# Tuning a nanobody against a bacterial thioredoxin

The target is a thiol reductase thioredoxin from Sphingobacterium: MARIIKFEKNDCAPCAQVSAYLDQKGIQYETVNPFDEPDLAARFKIRTVPTVIVLENEEIQHRIIGFKPEELAAIAL

The starting binder is a nanobody: ELQLVESGGGLVQAGGSLTVSCAASGFPVSYLDMGWSRQAPGKERELVAMIETDGSLRYADTVEGRFTISRDNAKNTLYLQMNSLKPEDTAMYYCVAALEVPDPDPIPYEFYWGQGTQVTVSG

Predicted structure:
Amino acid sequence: MARIIKFEKNDCAPCAQVSAYLDQKGIQYETVNPFDEPDLAARFKIRTVPTVIVLENEEIQHRIIGFKPEELAAIAL
Amino acid sequence: ELQLVESGGGLVQAGGSLTVSCAASGFPVSYLDMGWSRQAPGKERELVAMIETDGSLRYADTVEGRFTISRDNAKNTLYLQMNSLKPEDTAMYYCVAALEVPDPDPIPYEFYWGQGTQVTVSG
Repeated sequence: MARIIKFEKNDCAPCAQVSAYLDQKGIQYETVNPFDEPDLAARFKIRTVPTVIVLENEEIQHRIIGFKPEELAAIAL
Repeated sequence: ELQLVESGGGLVQAGGSLTVSCAASGFPVSYLDMGWSRQAPGKERELVAMIETDGSLRYADTVEGRFTISRDNAKNTLYLQMNSLKPEDTAMYYCVAALEVPDPDPIPYEFYWGQGTQVTVSG
């Protein structure tokens, strides 16, 4: 089962757009705010929010920076 | 390009006070979400205090009532005033900011981290 992590911050319009997309597709995901979890953000080399990381077997399969519906569609396959 | 440089760390006795500073260049601090994180020996970094662009404040439970975050727009500097210091407050203190990137659309946010300033509380 893939682990999906959306990196976000409060009051972030594109973060909300990513959430709306994933919710509409019924995709389950965790949320992480780099202010709250700086070491987790550093581990995944997160510099920008929103960023969606898709992990399989602890390996990154997708890194989607910003709100990019075409790239997010790959998750829903 | 936004740059963050911390200063003011040092050795202080338990019960004492210390102010650490984060000088920003490249963008006004009044337009940033900013905060202080800390990393104690052998531990993960944790958020200590945060001030958002609208002035909203948030503190970790472990420092509330003892620490005050503020910013001085004229000096373009973020501060953390630390009172009633405990040995458990010993850590590297990092300045962090999130900057709205105006291009491309939709507008993402970029995170910037300082190099840290060491605070050591003895006794």

The structures and binding outcomes here are all computed, with no laboratory measurement behind them. Residues are numbered sequentially along each chain, not by an antibody scheme.

The site consists mostly of target loops. Target Phe35 sits among the binder's Asp33, Leu47, Met50, Val96, Ala98 and Phe111. Around it, target Lys9, Asp36 and Asp39 form salt bridges with binder Asp33, Arg58 and Arg45, respectively. The nanobody's third binding loop, CDR3, runs along target Arg47 to Val49 and reaches Phe67.

Each candidate is made from, and compared with, the best design so far, called the reference.

## 1. What does Y109W/E110W/F111W do to CDR3?

Predicted binding is greatly reduced. In the reference, binder Tyr109 lies against target Lys9, Cys12 and Val49, and binder Phe111 against Pro34, Phe35 and Val49. Both hydrogen bond to the target backbone, while Glu110 between them makes little contact.

With three tryptophans, no reliable binding arrangement emerges. The larger rings may not fit this stretch, though the loss cannot be assigned to any one of them.

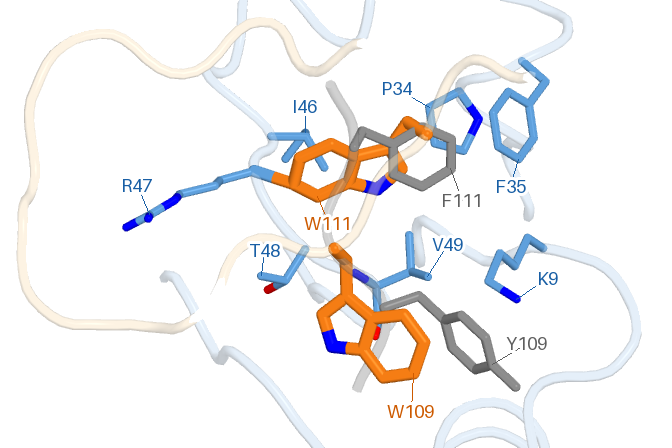
Y109W and F111W near target Lys9, Phe35 and Val49, with old side chains in gray, new ones in orange and target residues in blue. Dashes in these pictures mark polar contacts in a single prediction; the description keeps to bonds found in a majority of the models.

## 2. How does I107D fare?

It comes out ahead in the prediction and becomes the reference. Binder Ile107 in CDR3 has no consistent partner, and the new aspartate only grazes target Pro14. So little contact does not explain the gain, although a charged side chain may suit a position with no hydrophobic surface to cover.

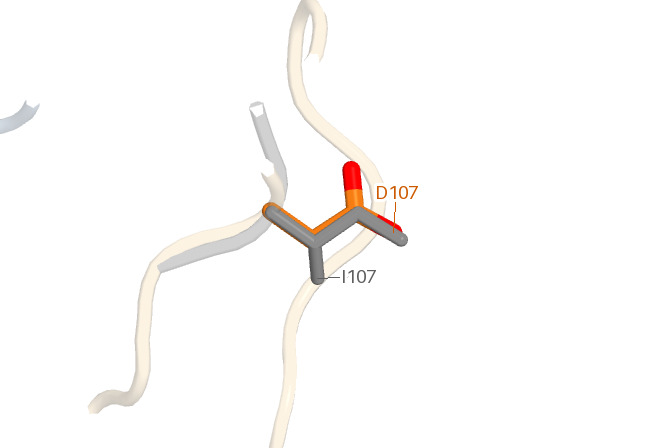
I107D, with no target residue near enough to be drawn.

## 3. What comes of A98E/P108Y/F111L?

This candidate ranks far worse. In the reference CDR3, Ala98 sits against target Lys9 and Phe35, Pro108 rests on target Thr48, and Phe111 covers target Pro34, Phe35 and Val49.

The mutant cannot be placed on the target with confidence. Glutamate could in principle pair with Lys9, but it also brings bulk and charge beside Phe35. That is one possible cause among three simultaneous changes.

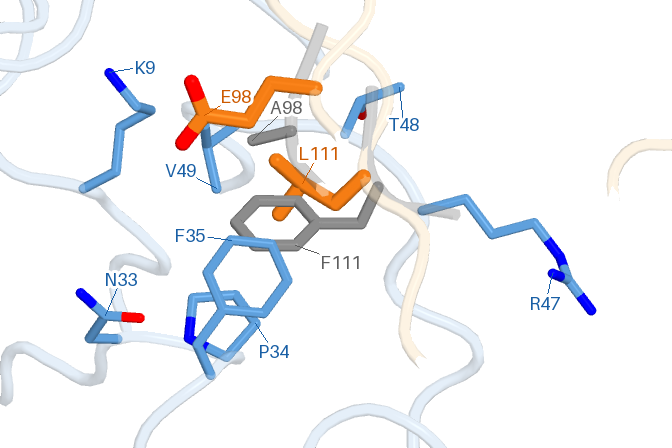
F111L and A98E beside target Lys9, Pro34, Phe35 and Val49.

## 4. What does F111L do alone?

It is expected to reduce affinity sharply. Binder Leu111 still touches target Pro34, Phe35 and Val49, keeps the backbone hydrogen bond to Arg47 and now leans on that residue too. Elsewhere, binder Asp33 loses contact with target Phe35 as Trp113 gains it, and binder Glu52 loses a hydrogen bond to target Asn10. Binder Glu44 and Glu52 also approach like charges, target Glu37 and Asp11.

Touching the same neighbors does not guarantee an equally good fit. The flat phenyl ring probably fills this patch in a way that branched leucine cannot.

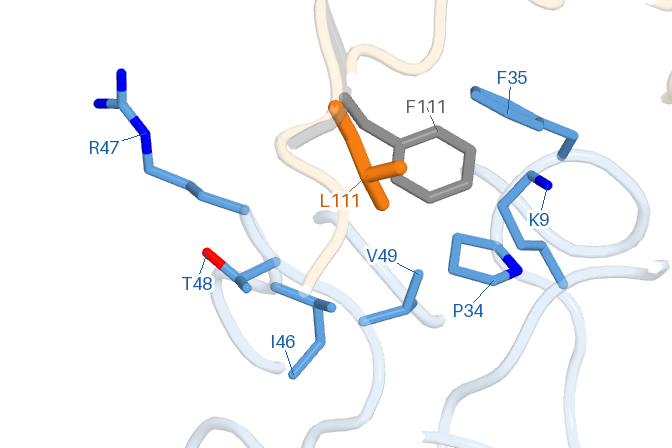
F111L among target Pro34, Phe35, Arg47 and Val49.

## 5. Where does D33Y/R58K/F111Y land?

It falls far behind in the prediction. Binder Asp33 in CDR1 and Arg58 in CDR2 normally form salt bridges with target Lys9 and Asp36. Tyrosine removes the charge at 33, lysine keeps the charge at 58 with a different geometry, and Tyr111 brings a hydroxyl to a largely nonpolar patch. Any of these might matter, but there is no dependable model of the complex to separate them.

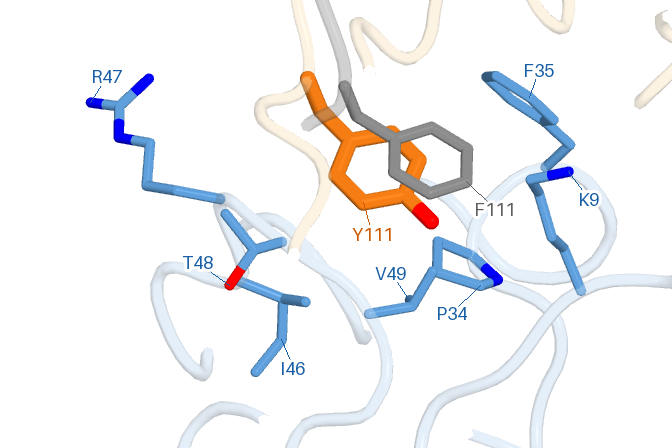
F111Y with target Pro34, Phe35 and Val49.

## 6. What is the effect of P108L?

Predicted binding is improved, and Leu108 joins Asp107 in the reference. Binder Pro108 contacts target Thr48, whereas leucine spans both Thr48 and Ile65, on a target strand. Binder Glu110 also settles against Thr48.

A longer nonpolar side chain plausibly extends the hydrophobic contact to Ile65. Releasing proline's constraint on the backbone may help too.

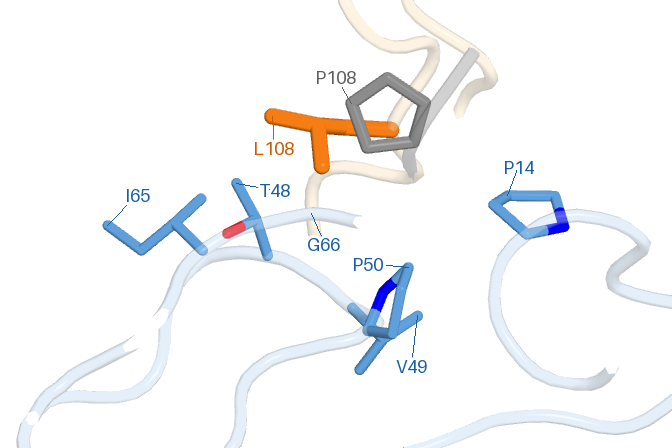
P108L near target Thr48, Pro50 and Ile65.

## 7. How does P102V/L108P/E110Q compare?

It ranks worse than the reference. Binder position 102 has no lasting contact as either proline or valine. Restoring Pro108 gives up target Ile65, and Gln110 only brushes target Arg47 and Thr48, where glutamate rests firmly on Thr48. Given candidate 6, losing the leucine is a likely contributor, though the other mutations may play a part.

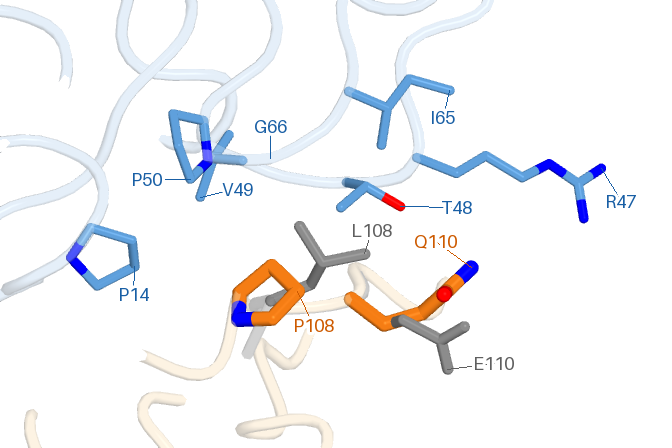
L108P and E110Q beside target Arg47, Thr48 and Ile65.

## 8. What does F111L do with Leu108 in place?

The candidate comes out far behind in the prediction. Binder Leu111 retains the phenylalanine's partners and adds packing against target Arg47 and Thr48. However, binder Asp33 again parts from target Phe35, Glu110 leaves target Thr48, and binder Glu52 and Asp54 sit near the similarly charged target Asp11. The pattern suggests that the ring helps seat the wider interface.

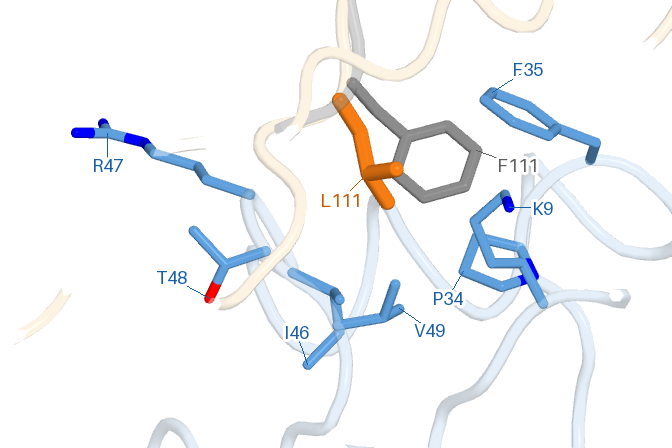
F111L with target Phe35, Arg47, Thr48 and Val49.

## 9. What happens with E52D in CDR2?

Predicted binding is essentially unchanged, so the reference keeps Glu52. That glutamate hydrogen bonds to target Asn10, while aspartate, one carbon shorter, finds no regular partner. The bond appears to be worth little, perhaps because water can satisfy both groups about as well.

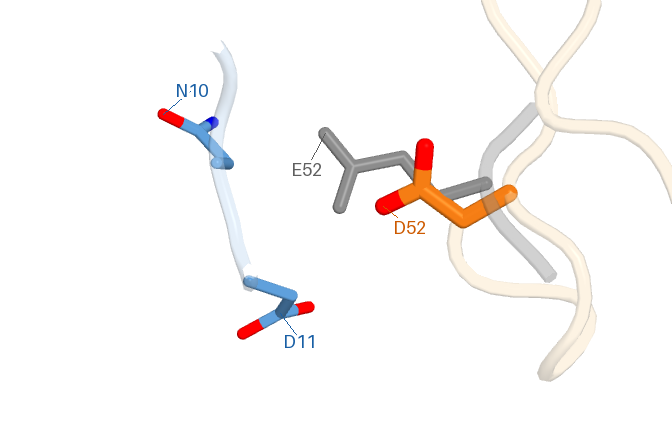
E52D near target Asn10 and Asp11.

## 10. What does E100R/P106N/E110V bring?

The combination is expected to enhance affinity, and all three CDR3 mutations are carried forward. Binder Pro106 only skims target Gly66 and Phe67, but Asn106 lies against Phe67 and hydrogen bonds to its backbone. Position 100 has no stable contact before or after, and Val110 trades glutamate's packing at target Thr48 for a light touch on Arg47 and Thr48.

Nearby, binder Phe111 gains packing and another hydrogen bond with target Arg47, and binder Tyr109 firms up against target Val49. The asparagine's amide offers an attractive explanation, but removing two negative charges may also count, and no mutation is tested alone.

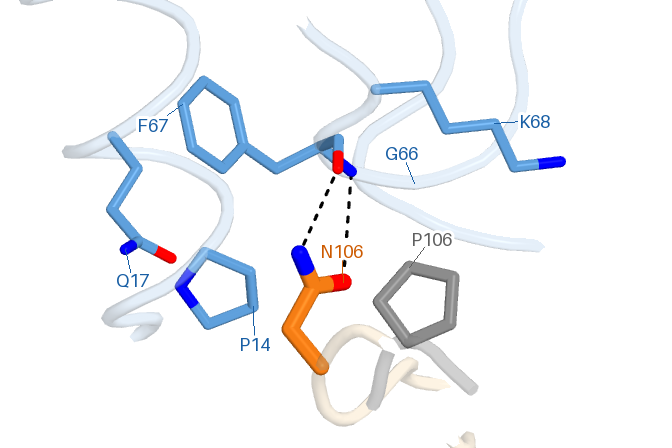
P106N beside target Gly66, Phe67 and Lys68.

## 11. How does D33L/Y109M/F111I turn out?

Predicted binding drops steeply. Binder Leu33 cannot make aspartate's salt bridge to target Lys9, and the other two mutations remove the aromatic rings that meet target Val49 and its neighbors. No trustworthy complex results, so the new contacts are unknown. Hydrophobic character alone seems unable to replace this combination of charge and shape.

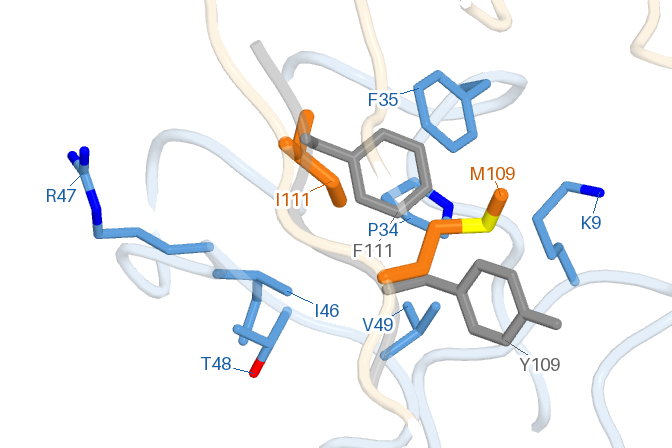
F111I and Y109M near target Lys9, Phe35 and Val49.

## 12. What follows from V96I/D107W/L108M?

In the prediction, it comes out behind. Binder Ile96 meets target Phe35 just as valine does, and Trp107 covers target Ala13 and Pro14, where aspartate hardly reaches Pro14. Met108 keeps target Ile65 but loses Thr48, which binder Val110 picks up.

Meanwhile, binder Asn106 leaves target Phe67 and hydrogen bonds to Gln17 instead. The loop's rearrangement may cost more than the tryptophan's added contact returns.

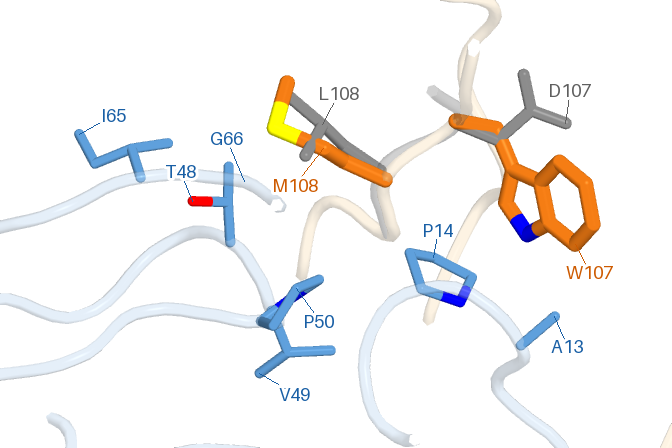
L108M and D107W with target Ala13, Pro14, Thr48 and Ile65.

## 13. What difference does Y109P make?

This mutation ranks far worse. Binder Pro109 still contacts target Lys9, Cys12 and Val49, keeps the backbone bond with Val49 and adds one to Thr48. Binder Arg100 even gains a salt bridge with target Asp11.

But binder Asn106 loses its hold on target Phe67, and Leu108 shifts from target Thr48 toward Pro14 and Gly66. Proline probably reshapes the loop while offering much less surface than tyrosine.

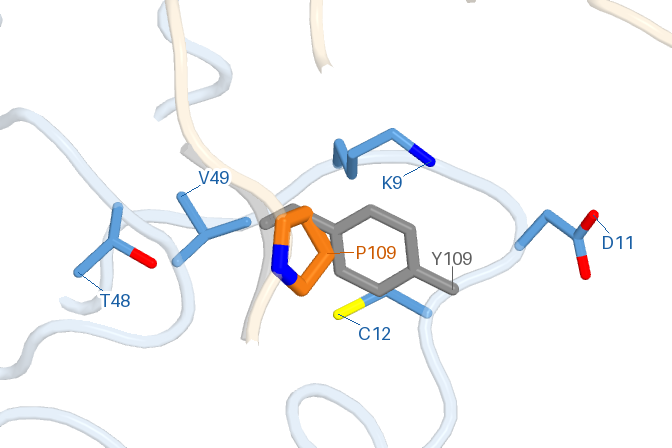
Y109P among target Lys9, Cys12, Thr48 and Val49.

## 14. How does E52D behave in the current reference?

The two rank about level, and Glu52 stays. Here the binder's glutamate makes only glancing contact with target Asn10, while aspartate sits near the negative charge of target Asp11. Any repulsion appears too weak to matter, in keeping with the earlier tolerance for this swap.

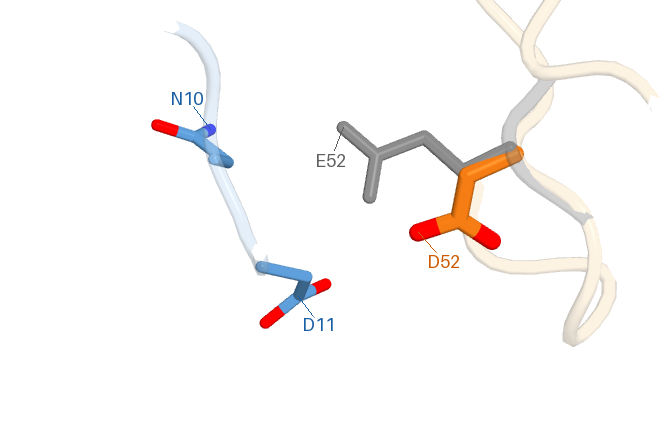
E52D beside target Asn10 and Asp11.

## 15. What about A97S at the base of CDR3?

Expected affinity stays about the same, and the mutation is not kept. Alanine and serine alike lie at the very edge of contact with target Phe35. The added hydroxyl gains no target partner, which may be why it makes so little difference.

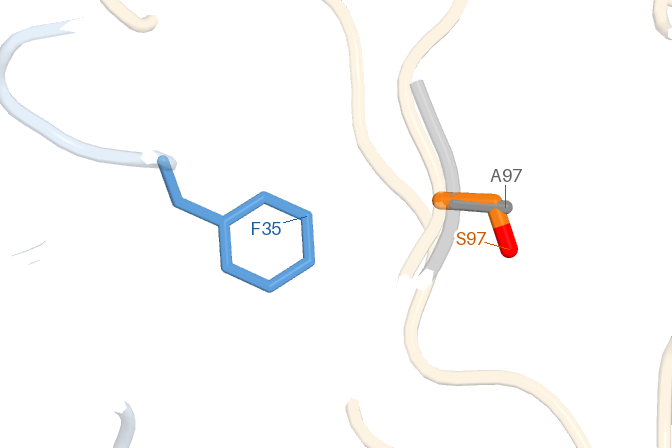
A97S near target Phe35.

## 16. What does F111L do alongside Asn106 and Val110?

Once more, predicted binding is greatly reduced. Binder Leu111 touches target Pro34, Phe35, Arg47, Thr48 and Val49 and keeps the backbone pairing with Arg47, but loses the additional hydrogen bond to it. Binder Leu108 comes off target Thr48, while Glu44 moves against target Asp39.

As in both earlier tests of F111L alone, binder Asp33 loses target Phe35. This recurrence supports the idea that the phenyl ring organizes the packing around it.

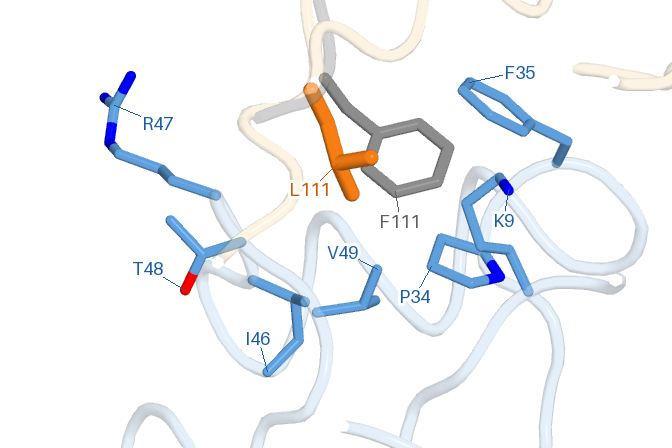
F111L surrounded by target Pro34, Phe35, Arg47 and Val49.

## The final design and what the target wants

Candidate 10 is the overall best. It carries E100R/P106N/I107D/P108L/E110V and ranks far better than the starting nanobody, with a confidently predicted interface.

Its sequence is: ELQLVESGGGLVQAGGSLTVSCAASGFPVSYLDMGWSRQAPGKERELVAMIETDGSLRYADTVEGRFTISRDNAKNTLYLQMNSLKPEDTAMYYCVAALRVPDPDNDLYVFYWGQGTQVTVSG

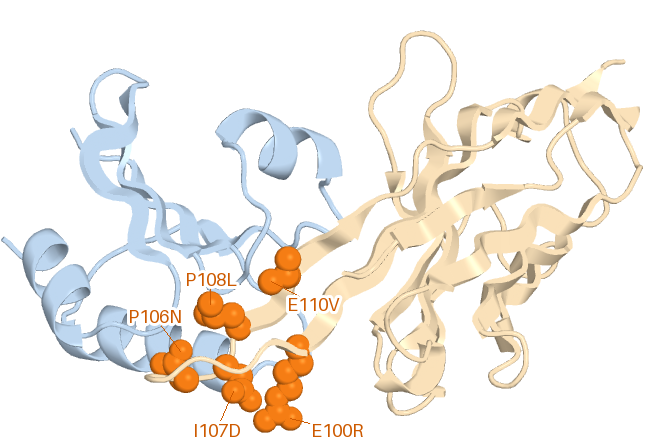
The whole final complex, with the target in pale blue, the binder in pale orange and side chains that differ from the start as orange spheres.

The predictions favor keeping the binder's aromatic pair, Tyr109 and Phe111, with their backbones bonded to target Val49 and Arg47. The evidence is strongest for Phe111, since the only isolated change at 109 is to proline. The favored model also surrounds target Phe35 with nonpolar Met50, Val96 and Ala98, and retains salt bridges from binder Asp33, Arg45 and Arg58, though none of these is tested alone.

The predicted gains come from CDR3 positions around that core: a leucine at 108 that reaches target Thr48 and Ile65, aspartate over isoleucine at 107, and, together with Arg100 and Val110, an asparagine at 106 that bonds to the backbone of target Phe67. Conservative swaps at binder 52 and 97 make little difference.

The predictions argue against leucine at 111, proline at 109 and replacing several core residues at once. They favor a binder that extends its reach toward target Ile65 and Phe67 while leaving the aromatic fit around Phe35 and Val49 undisturbed.